# Interface substitutions in a nanobody against a DUF3347 protein

The target was a DUF3347 domain-containing protein from Sphingobacteriaceae.

Target sequence: MKYLTVLSAISISLALLTACNQTSNNTANVKDSVSSDSTKVNLVTMKDDQINSTYKSYTDLKNALVSANVKNAQKASLLLSETLTNIKGCGNTALIAKEISNSTDIKEQRKSFIPLSSDLIALMKNAEVEKGELYVQYCPMANSGKGAFWMASTKAINNPYYGEEMLNCGETKETITTTK

Starting nanobody: DVQLVESGGGSVQAGGSLRLSCAASGKLGSKYLMGWFRQAPGKEREGVAAGYSSTGSTYYADSVKGRFTVSLDNAENTVYLQMNSLKPEDTALYYCAAYDFSSSYYSPNGGFNYWGQGTQVTVSS

Predicted complex (target, then binder):
């Protein structure tokens, strides 16, 4: 793990709303949660409205990939591309979302979701959480066994890379919460 | 402190069958994946098949679906790969791998925690 624990990151944090693909601080505050209640809705609100819209489109895309719904993934990823275009430093990430929106193959969509999801995790780690918790989740089998990440607002593991084939493949690696 | 021991590799004519097995000699937790990867000369390592201990769910690469069957024996921490209707393009070094969800160890490169040394499968036409 490349530790990027520099407190100077606060100065860089002022530019963070511009950087989808920057290296994030991987500070995991392990909390006590081993809850299996997958029906619990965890409302997450970021202070920045553009980030809230981005996360909503990301979540819609992730859920479409979980259900292997190519058309819903196209729609969600188009909106995600549009919101990312409005965030400085997220232009390359917006192009990835655009590629997903144009793809008719769930496997291509899921493959492109790997780097997209990593960029969005970095964006969300550098954003200011107002309410709720985000869970960074991981399946080691994804990406041809190299592993891949995604974010969720629930503790339930609903794997977007495999859907029903291996729905529960994963674990929470990190929890992003309020800093205060 | 988990070691994976593969067996069952070898040479076979196209259309033939082989059965690989891999046993973990250490203690895996209750939630783990075990499976098989392969690497042919000049190619990247790719996932072939895997089994998930908690649900019995299985994964197969598209190239092997219908021909290969993975199975887990959770009591023995052993994974098997039955390979039928073998083709020359199945020729590769086959690796057993395991990921223990209860382990705090995490490879900086990602992927599975534990790897075997590999067993050669050669399919001649």
């Amino acid at each position: 793990m490349k530790y990027l624990t520099v407190l100077s990151a606060i100065s860089i944090s002022l530019a963070l709303l511009t950087a989808c693909n920057q290296t994030s601080n991987n500070t995991a505050n392990v909390k006590d949660s081993v809850s299996s209640d997958s029906t619990k809705v965890n409302l997450v609100t970021m202070k920045d409205d553009q980030i809230n819209s981005t996360y909503k489109s990301y979540t819609d895309l992730k859920n479409a990939l979980v259900s292997a719904n190519v058309k819903n993934a196209q729609k969600a990823s188009l909106l995600l591309s549009e919101t990312l275009t409005n965030i400085k430093g997220c232009g390359n990430t917006a192009l990835i979302a655009k590629e997903i929106s144009n793809s008719t193959d769930i496997k291509e969509q899921r493959k492109s979701f790997i780097p997209l999801s990593s960029d969005l995790i970095a964006l969300m780690k550098n954003a200011e959480v107002e309410k709720g918790e985000l869970y960074v989740q991981y399946c080691p089998m994804a990406n041809s066994g190299k592993g891949a990440f995604w974010m969720a607002s629930t503790k339930a593991i609903n794997n977007p890379y495999y859907g029903e084939e291996m729905l529960n493949c994963g674990e929470t690696k990190e929890t992003i919460t309020t800093t205060k | 402190d988990v070691q994976l021991v593969e067996s069952g590799g070898g040479s076979v004519q196209a259309g033939g069958s082989l059965r690989l097995s891999c046993a973990a000699s250490g203690k895996l937790g209750s939630k783990y994946l075990m499976g098989w990867f392969r690497q042919a000369p000049g190619k990247e390592r790719e996932g072939v098949a895997a089994g998930y201990s908690s649900t019995g769910s299985t994964y197969y690469a598209d190239s092997v679906k219908g021909r290969f069957t993975v199975s887990l024996d959770n009591a023995e921490n052993t994974v098997y790969l039955q390979m039928n209707s073998l083709k020359p393009e199945d020729t590769a070094l086959y690796y057993c791998a395991a990921y223990d969800f209860s382990s705090s160890y995490y490879s900086p490169n990602g992927g599975f925690n534990y790897w075997g040394q590999g067993t050669q499968v050669t399919v001649s036409s």

All structures and outcomes described here were computed, and none was measured. Numbering is sequential along each chain and follows no antibody scheme.

The site lay mostly in target loops, with nonpolar Pro140, Met141, Tyr162 and Met166 and accessible backbone at Gly145 and Lys146. Strands supplied Tyr138, Glu171 and Lys173, and a helix supplied Lys107. The nanobody engaged it through all three CDR loops and part of its framework.

## 1. F112M

Binder Phe112, in CDR3, rested against target Pro140 and Met141. Methionine was predicted to strengthen binding, and this became the working design. Met112 kept both contacts and added packing and a backbone hydrogen bond with target Gly145, although salt bridges to target Lys107 and Glu165 disappeared elsewhere. A flexible hydrophobic chain may have fitted this loop better than a rigid ring.

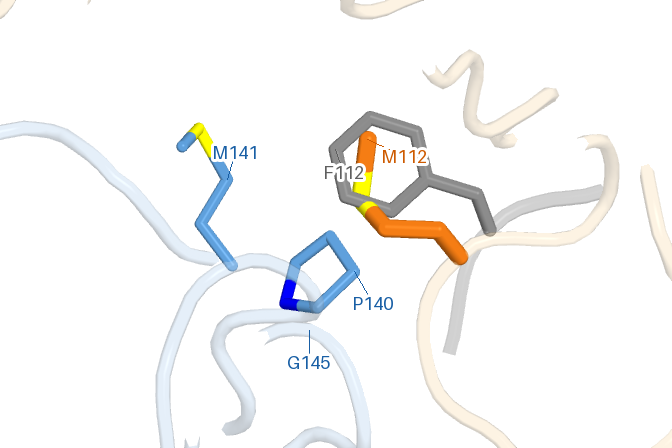
F112M, with the old side chain in gray, the new one in orange, and target Pro140, Met141 and Gly145 in blue. Only one of the repeated predictions is pictured each time, with dashes for its possible hydrogen bonds; the text follows the consensus of the predictions, so the two can differ.

## 2. Y106R

Tyr106 of CDR3 lay against target Phe149 and Lys173. With arginine, the modelled interaction was essentially unchanged, and the substitution was not kept. Arg106 lost the aromatic packing and brought its positive charge near that of Lys173, apparently at little net cost.

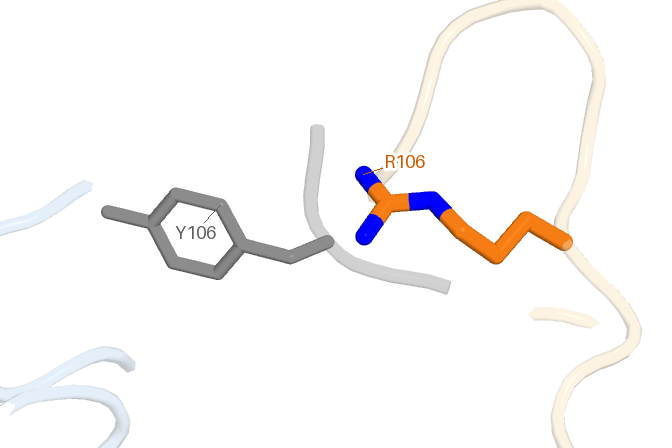
Y106R, with the old binder laid onto the new pose.

## 3. S54D+Y106R

Ser54 in CDR2 had no consistent partner, while binder Tyr106 still met target Phe149 and Lys173. The pair gave a predicted gain and was carried forward. Arg106 now formed a salt bridge with target Glu171 while remaining near Lys173, and the bridges to target Lys107 and Glu165 returned. Comparison with design 2 implicated Asp54, alone or together with arginine, but it made no lasting contact that would explain its effect.

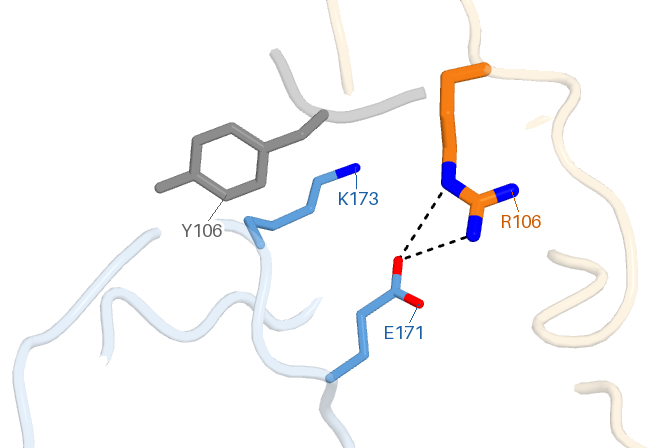
Y106R beside target Glu171 and Lys173, with the old binder laid onto the new pose.

## 4. T58N+G111M

Thr58 in CDR2 grazed target Glu165, and the backbone of CDR3 Gly111 hydrogen-bonded to target Tyr138 and Lys146. This design was expected to be a much weaker binder and was dropped. Asn58 found no regular partner. Met111 leaned on Lys146 and kept that bond, but lost the one to Tyr138. A side chain may have crowded this close backbone approach, though neither substitution was tested alone.

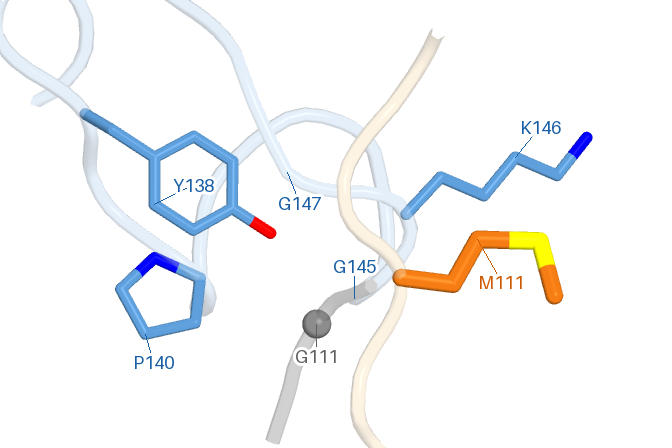
G111M among target Tyr138, Pro140, Gly145, Lys146 and Gly147.

## 5. R106S

Binder Arg106 paired with target Glu171, close to Lys173. Serine left predicted binding about level, so arginine stayed. Ser106 made no persistent contact, which suggested that the salt bridge added little overall, perhaps because repulsion from Lys173 offset it.

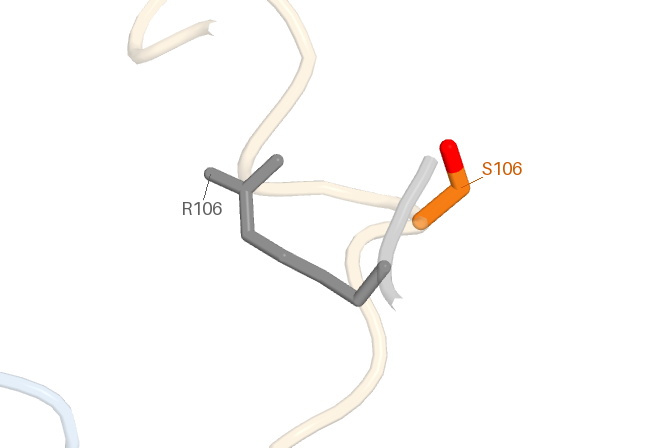
R106S, with the old binder superimposed on the new pose.

## 6. R106Q+N109S

In CDR3, Arg106 bridged to target Glu171 and Asn109 brushed target Lys146. The design performed much like the working design in silico and was not adopted. Gln106 only skimmed target Lys173, and Ser109 remained at the edge of Lys146. Both binder positions appeared tolerant of these polar replacements.

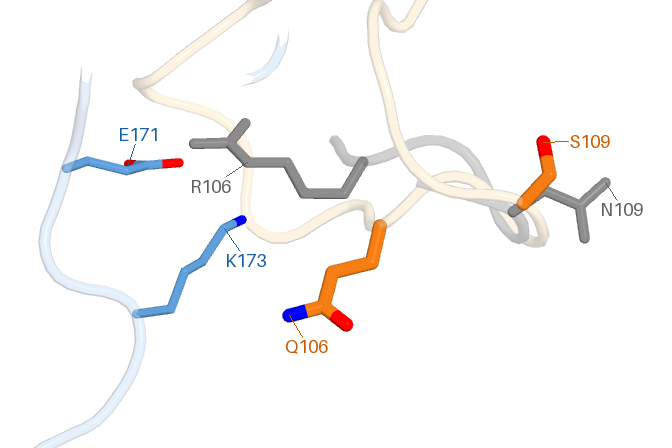
R106Q+N109S, shown with target Glu171 and Lys173.

## 7. F101S+M112F

Phe101 in CDR3 covered target Pro140, Gly170 and Glu171, while binder Met112 met Pro140, Met141 and Gly145. The modelled interaction got weaker, and the working design stood. The nanobody sat differently, with Ser101 scarcely reaching target Glu171 and Lys173. Phe112 kept the backbone bond to Gly145 but not the packing. Because this reversed the substitution favored in design 1, the loss could not be assigned to removal of the Phe101 ring alone.

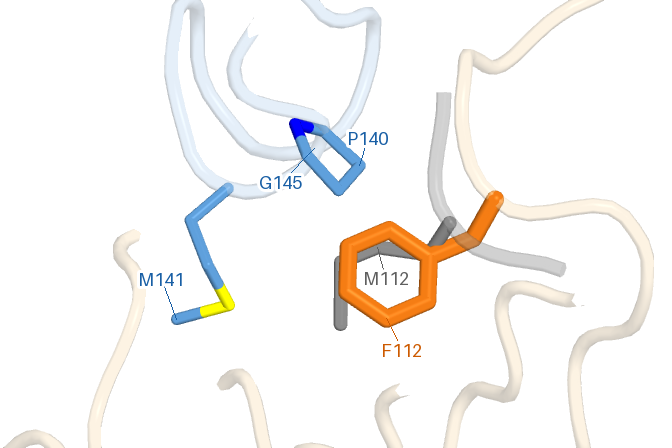
M112F against target Pro140, Met141 and Gly145.

## 8. Y52F+Y99Q

Tyr52 in CDR2 contacted target Asn168. Tyr99 in CDR3 lay against target Tyr138, Pro140 and Glu171, hydrogen-bonding to the last. The predicted loss was large, and both substitutions were discarded. In an altered pose, Phe52 met target Met166 and Cys169, while Gln99 retained only Pro140. Glutamine probably could not replace tyrosine's combination of a broad ring and a hydroxyl, although the change at 52 may also have contributed.

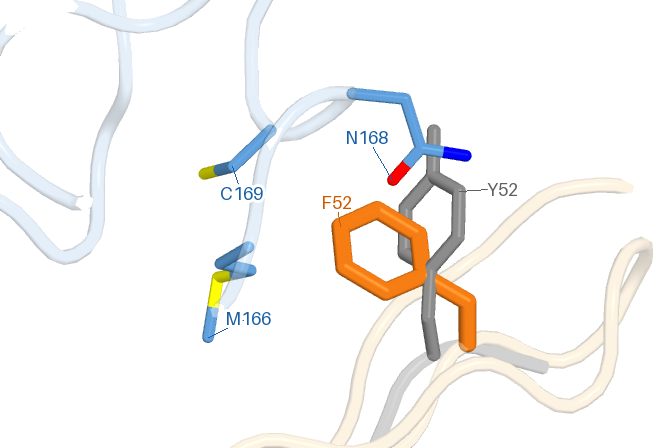
Y52F near target Met166, Asn168 and Cys169.

## 9. Y52S+S107P

Binder Tyr52 again started against target Asn168, while Ser107 in CDR3 had no stable target partner. This design outperformed the working design in silico and replaced it. Ser52 lightly touched target Met166, binder Thr55 took over the Asn168 contact, and binder Leu33 reached target Pro140. A smaller residue may have let CDR2 settle differently, and proline may have stiffened CDR3, but their effects were not separated.

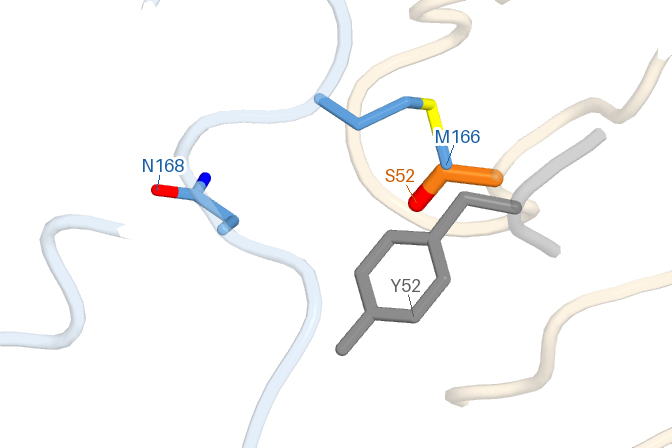
Y52S with target Met166 and Asn168.

## 10. S57K

Ser57 in CDR2 made glancing contact with target Glu165 and Met166. Lysine was predicted to weaken binding sharply and was rejected. It formed no salt bridge with Glu165 and merely brushed target Asn168. These small contact changes did not explain the size of the loss.

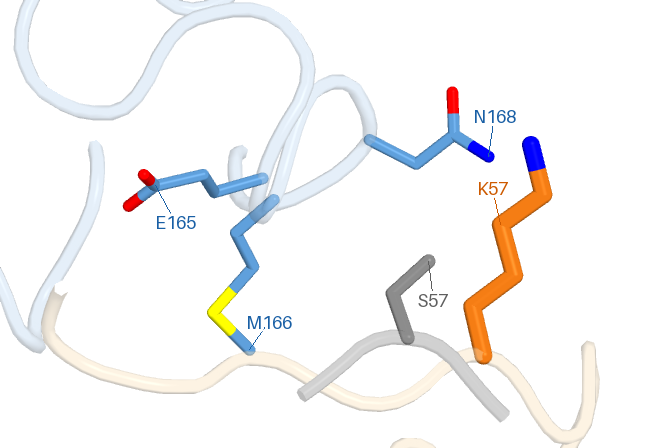
S57K alongside target Glu165, Met166 and Asn168.

## 11. G51L+G111N

Gly51 in CDR2 just reached target Met166, and binder Gly111 made its backbone bonds to target Tyr138 and Lys146. The pair underperformed in silico and was set aside. Leu51 added no real packing. Asn111 kept the Tyr138 bond but lost the Lys146 bond, and framework Phe37 and Arg45 lost hold of target Ser144. As in design 4, replacing Gly111 may have disturbed the backbone fit, though Leu51 could have shared responsibility.

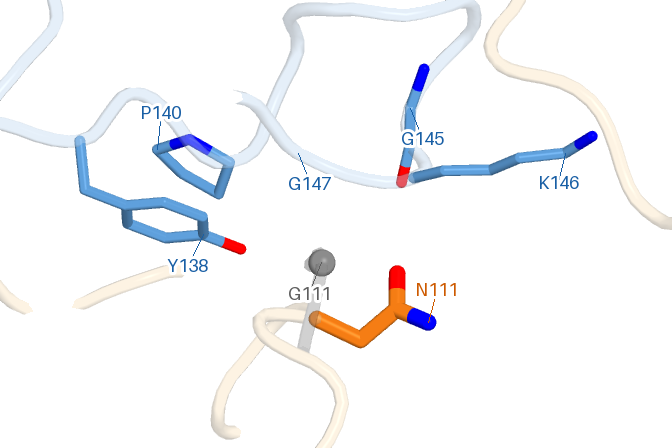
G111N among target Tyr138, Pro140, Gly145, Lys146 and Gly147.

## 12. T55H

Thr55 in CDR2 sat against target Asn168. Histidine brought no appreciable change in predicted binding, and threonine was retained. His55 made the same contact, suggesting that this spot had room for a ring but gained nothing from it.

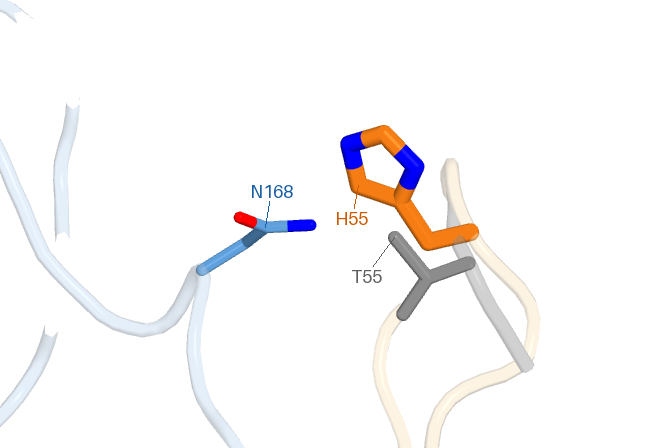
T55H next to target Asn168.

## 13. Y99F+M112G

Binder Tyr99 contacted target Pro140 and hydrogen-bonded to Glu171, while binder Met112 covered target Pro140 and Met141. The modelled interaction became far weaker, so neither substitution was kept. The nanobody moved, and Phe99 lay on Pro140 and Met141 with no hydroxyl to offer Glu171. Gly112 preserved only the backbone bond to target Gly145. Losing a polar anchor and hydrophobic packing together was a plausible cause, with the share of each unknown.

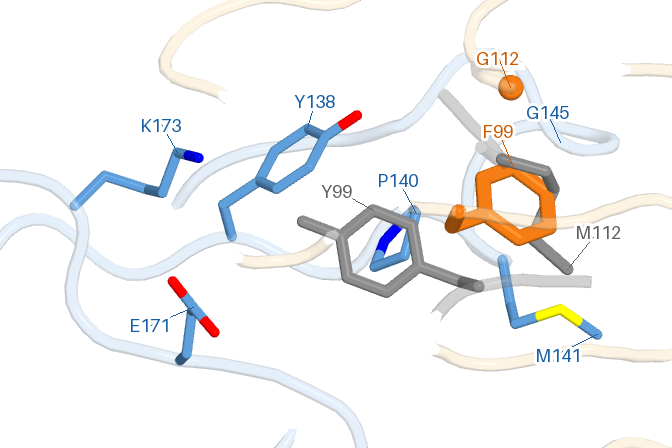
Y99F+M112G with target Tyr138, Pro140, Met141, Gly145, Glu171 and Lys173.

## 14. S57G

Binder Ser57 lay at the fringe of target Glu165 and Met166. Glycine produced a predicted loss, and serine stayed. Gly57 kept only a faint contact with Met166. Since both a longer and a shorter residue fared worse, serine may have supported the local shape of CDR2, although the contacts did not establish this.

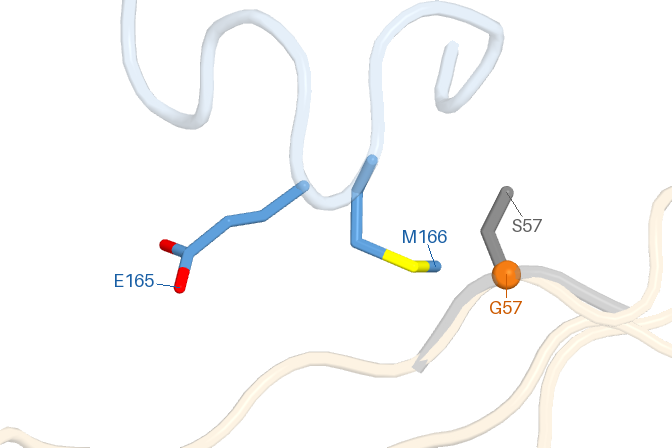
S57G near target Glu165 and Met166.

## 15. S57N+G111Y

Binder Ser57 bordered target Glu165 and Met166, and binder Gly111 was bonded to target Tyr138 and Lys146. The design was expected to be a far weaker binder and was not carried forward. Its placement on the target was too uncertain for contacts to be read. Earlier losses had involved both positions, so either substitution could have been responsible.

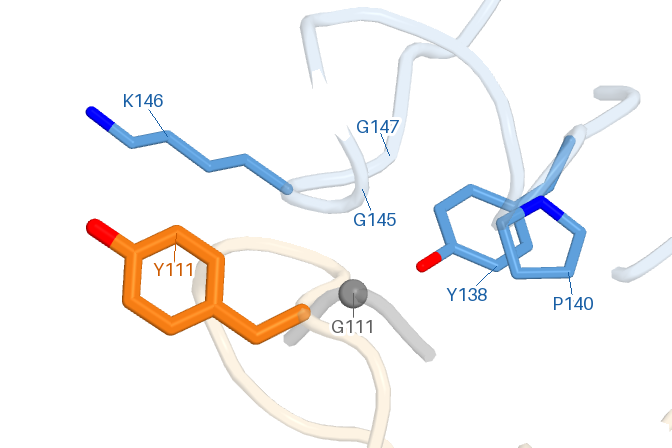
G111Y with target Tyr138, Pro140, Gly145, Lys146 and Gly147.

## The final design

Design 9 was the best overall, carrying Y52S+S54D+Y106R+S107P+F112M. It was predicted to bind much more strongly than the starting nanobody, and its interface was modelled with moderate confidence.

Final sequence: DVQLVESGGGSVQAGGSLRLSCAASGKLGSKYLMGWFRQAPGKEREGVAAGSSDTGSTYYADSVKGRFTVSLDNAENTVYLQMNSLKPEDTALYYCAAYDFSSSYRPPNGGMNYWGQGTQVTVSS

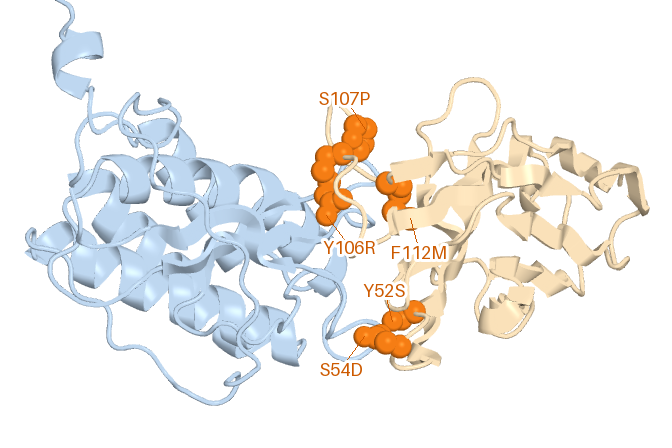
The whole final complex, with the target in pale blue, the binder in pale orange, and side chains that differ from the start as orange spheres.

## What this target wants from a binder

The predictions favored a CDR3 that combined hydrophobic packing with backbone hydrogen bonds. At binder position 112, flexible methionine suited target Pro140 and Met141 better than phenylalanine. Glycine at 111 bonded to both target Tyr138 and Lys146, and tyrosine at 99 offered a ring to target Pro140 and a hydroxyl to Glu171. Binder Phe101 added aromatic packing against target Gly170 and Glu171. Every design replacing residue 99, 101 or 111 fared worse, though always alongside a second substitution.

In CDR2, the predictions favored small, polar serine at 57. Ser52 was favored together with Pro107 of CDR3, and Asp54 in the presence of Arg106. Around this core, binder Leu33 and Ala50 met target Met141, framework Phe37 and Arg45 held target Ser144, and binder Tyr59 covered target Tyr162 and Met166.

Some salt bridges seemed dispensable: those from binder Arg106 to target Glu171 and from binder Asp62 to target Lys107 could be lost with little predicted effect. Binder position 55 accepted either threonine or histidine. The predictions argued against adding a side chain at 111, stripping the one at 112, removing the ring or hydroxyl at 99, or assuming that a lightly contacting residue such as Ser57 is free to change.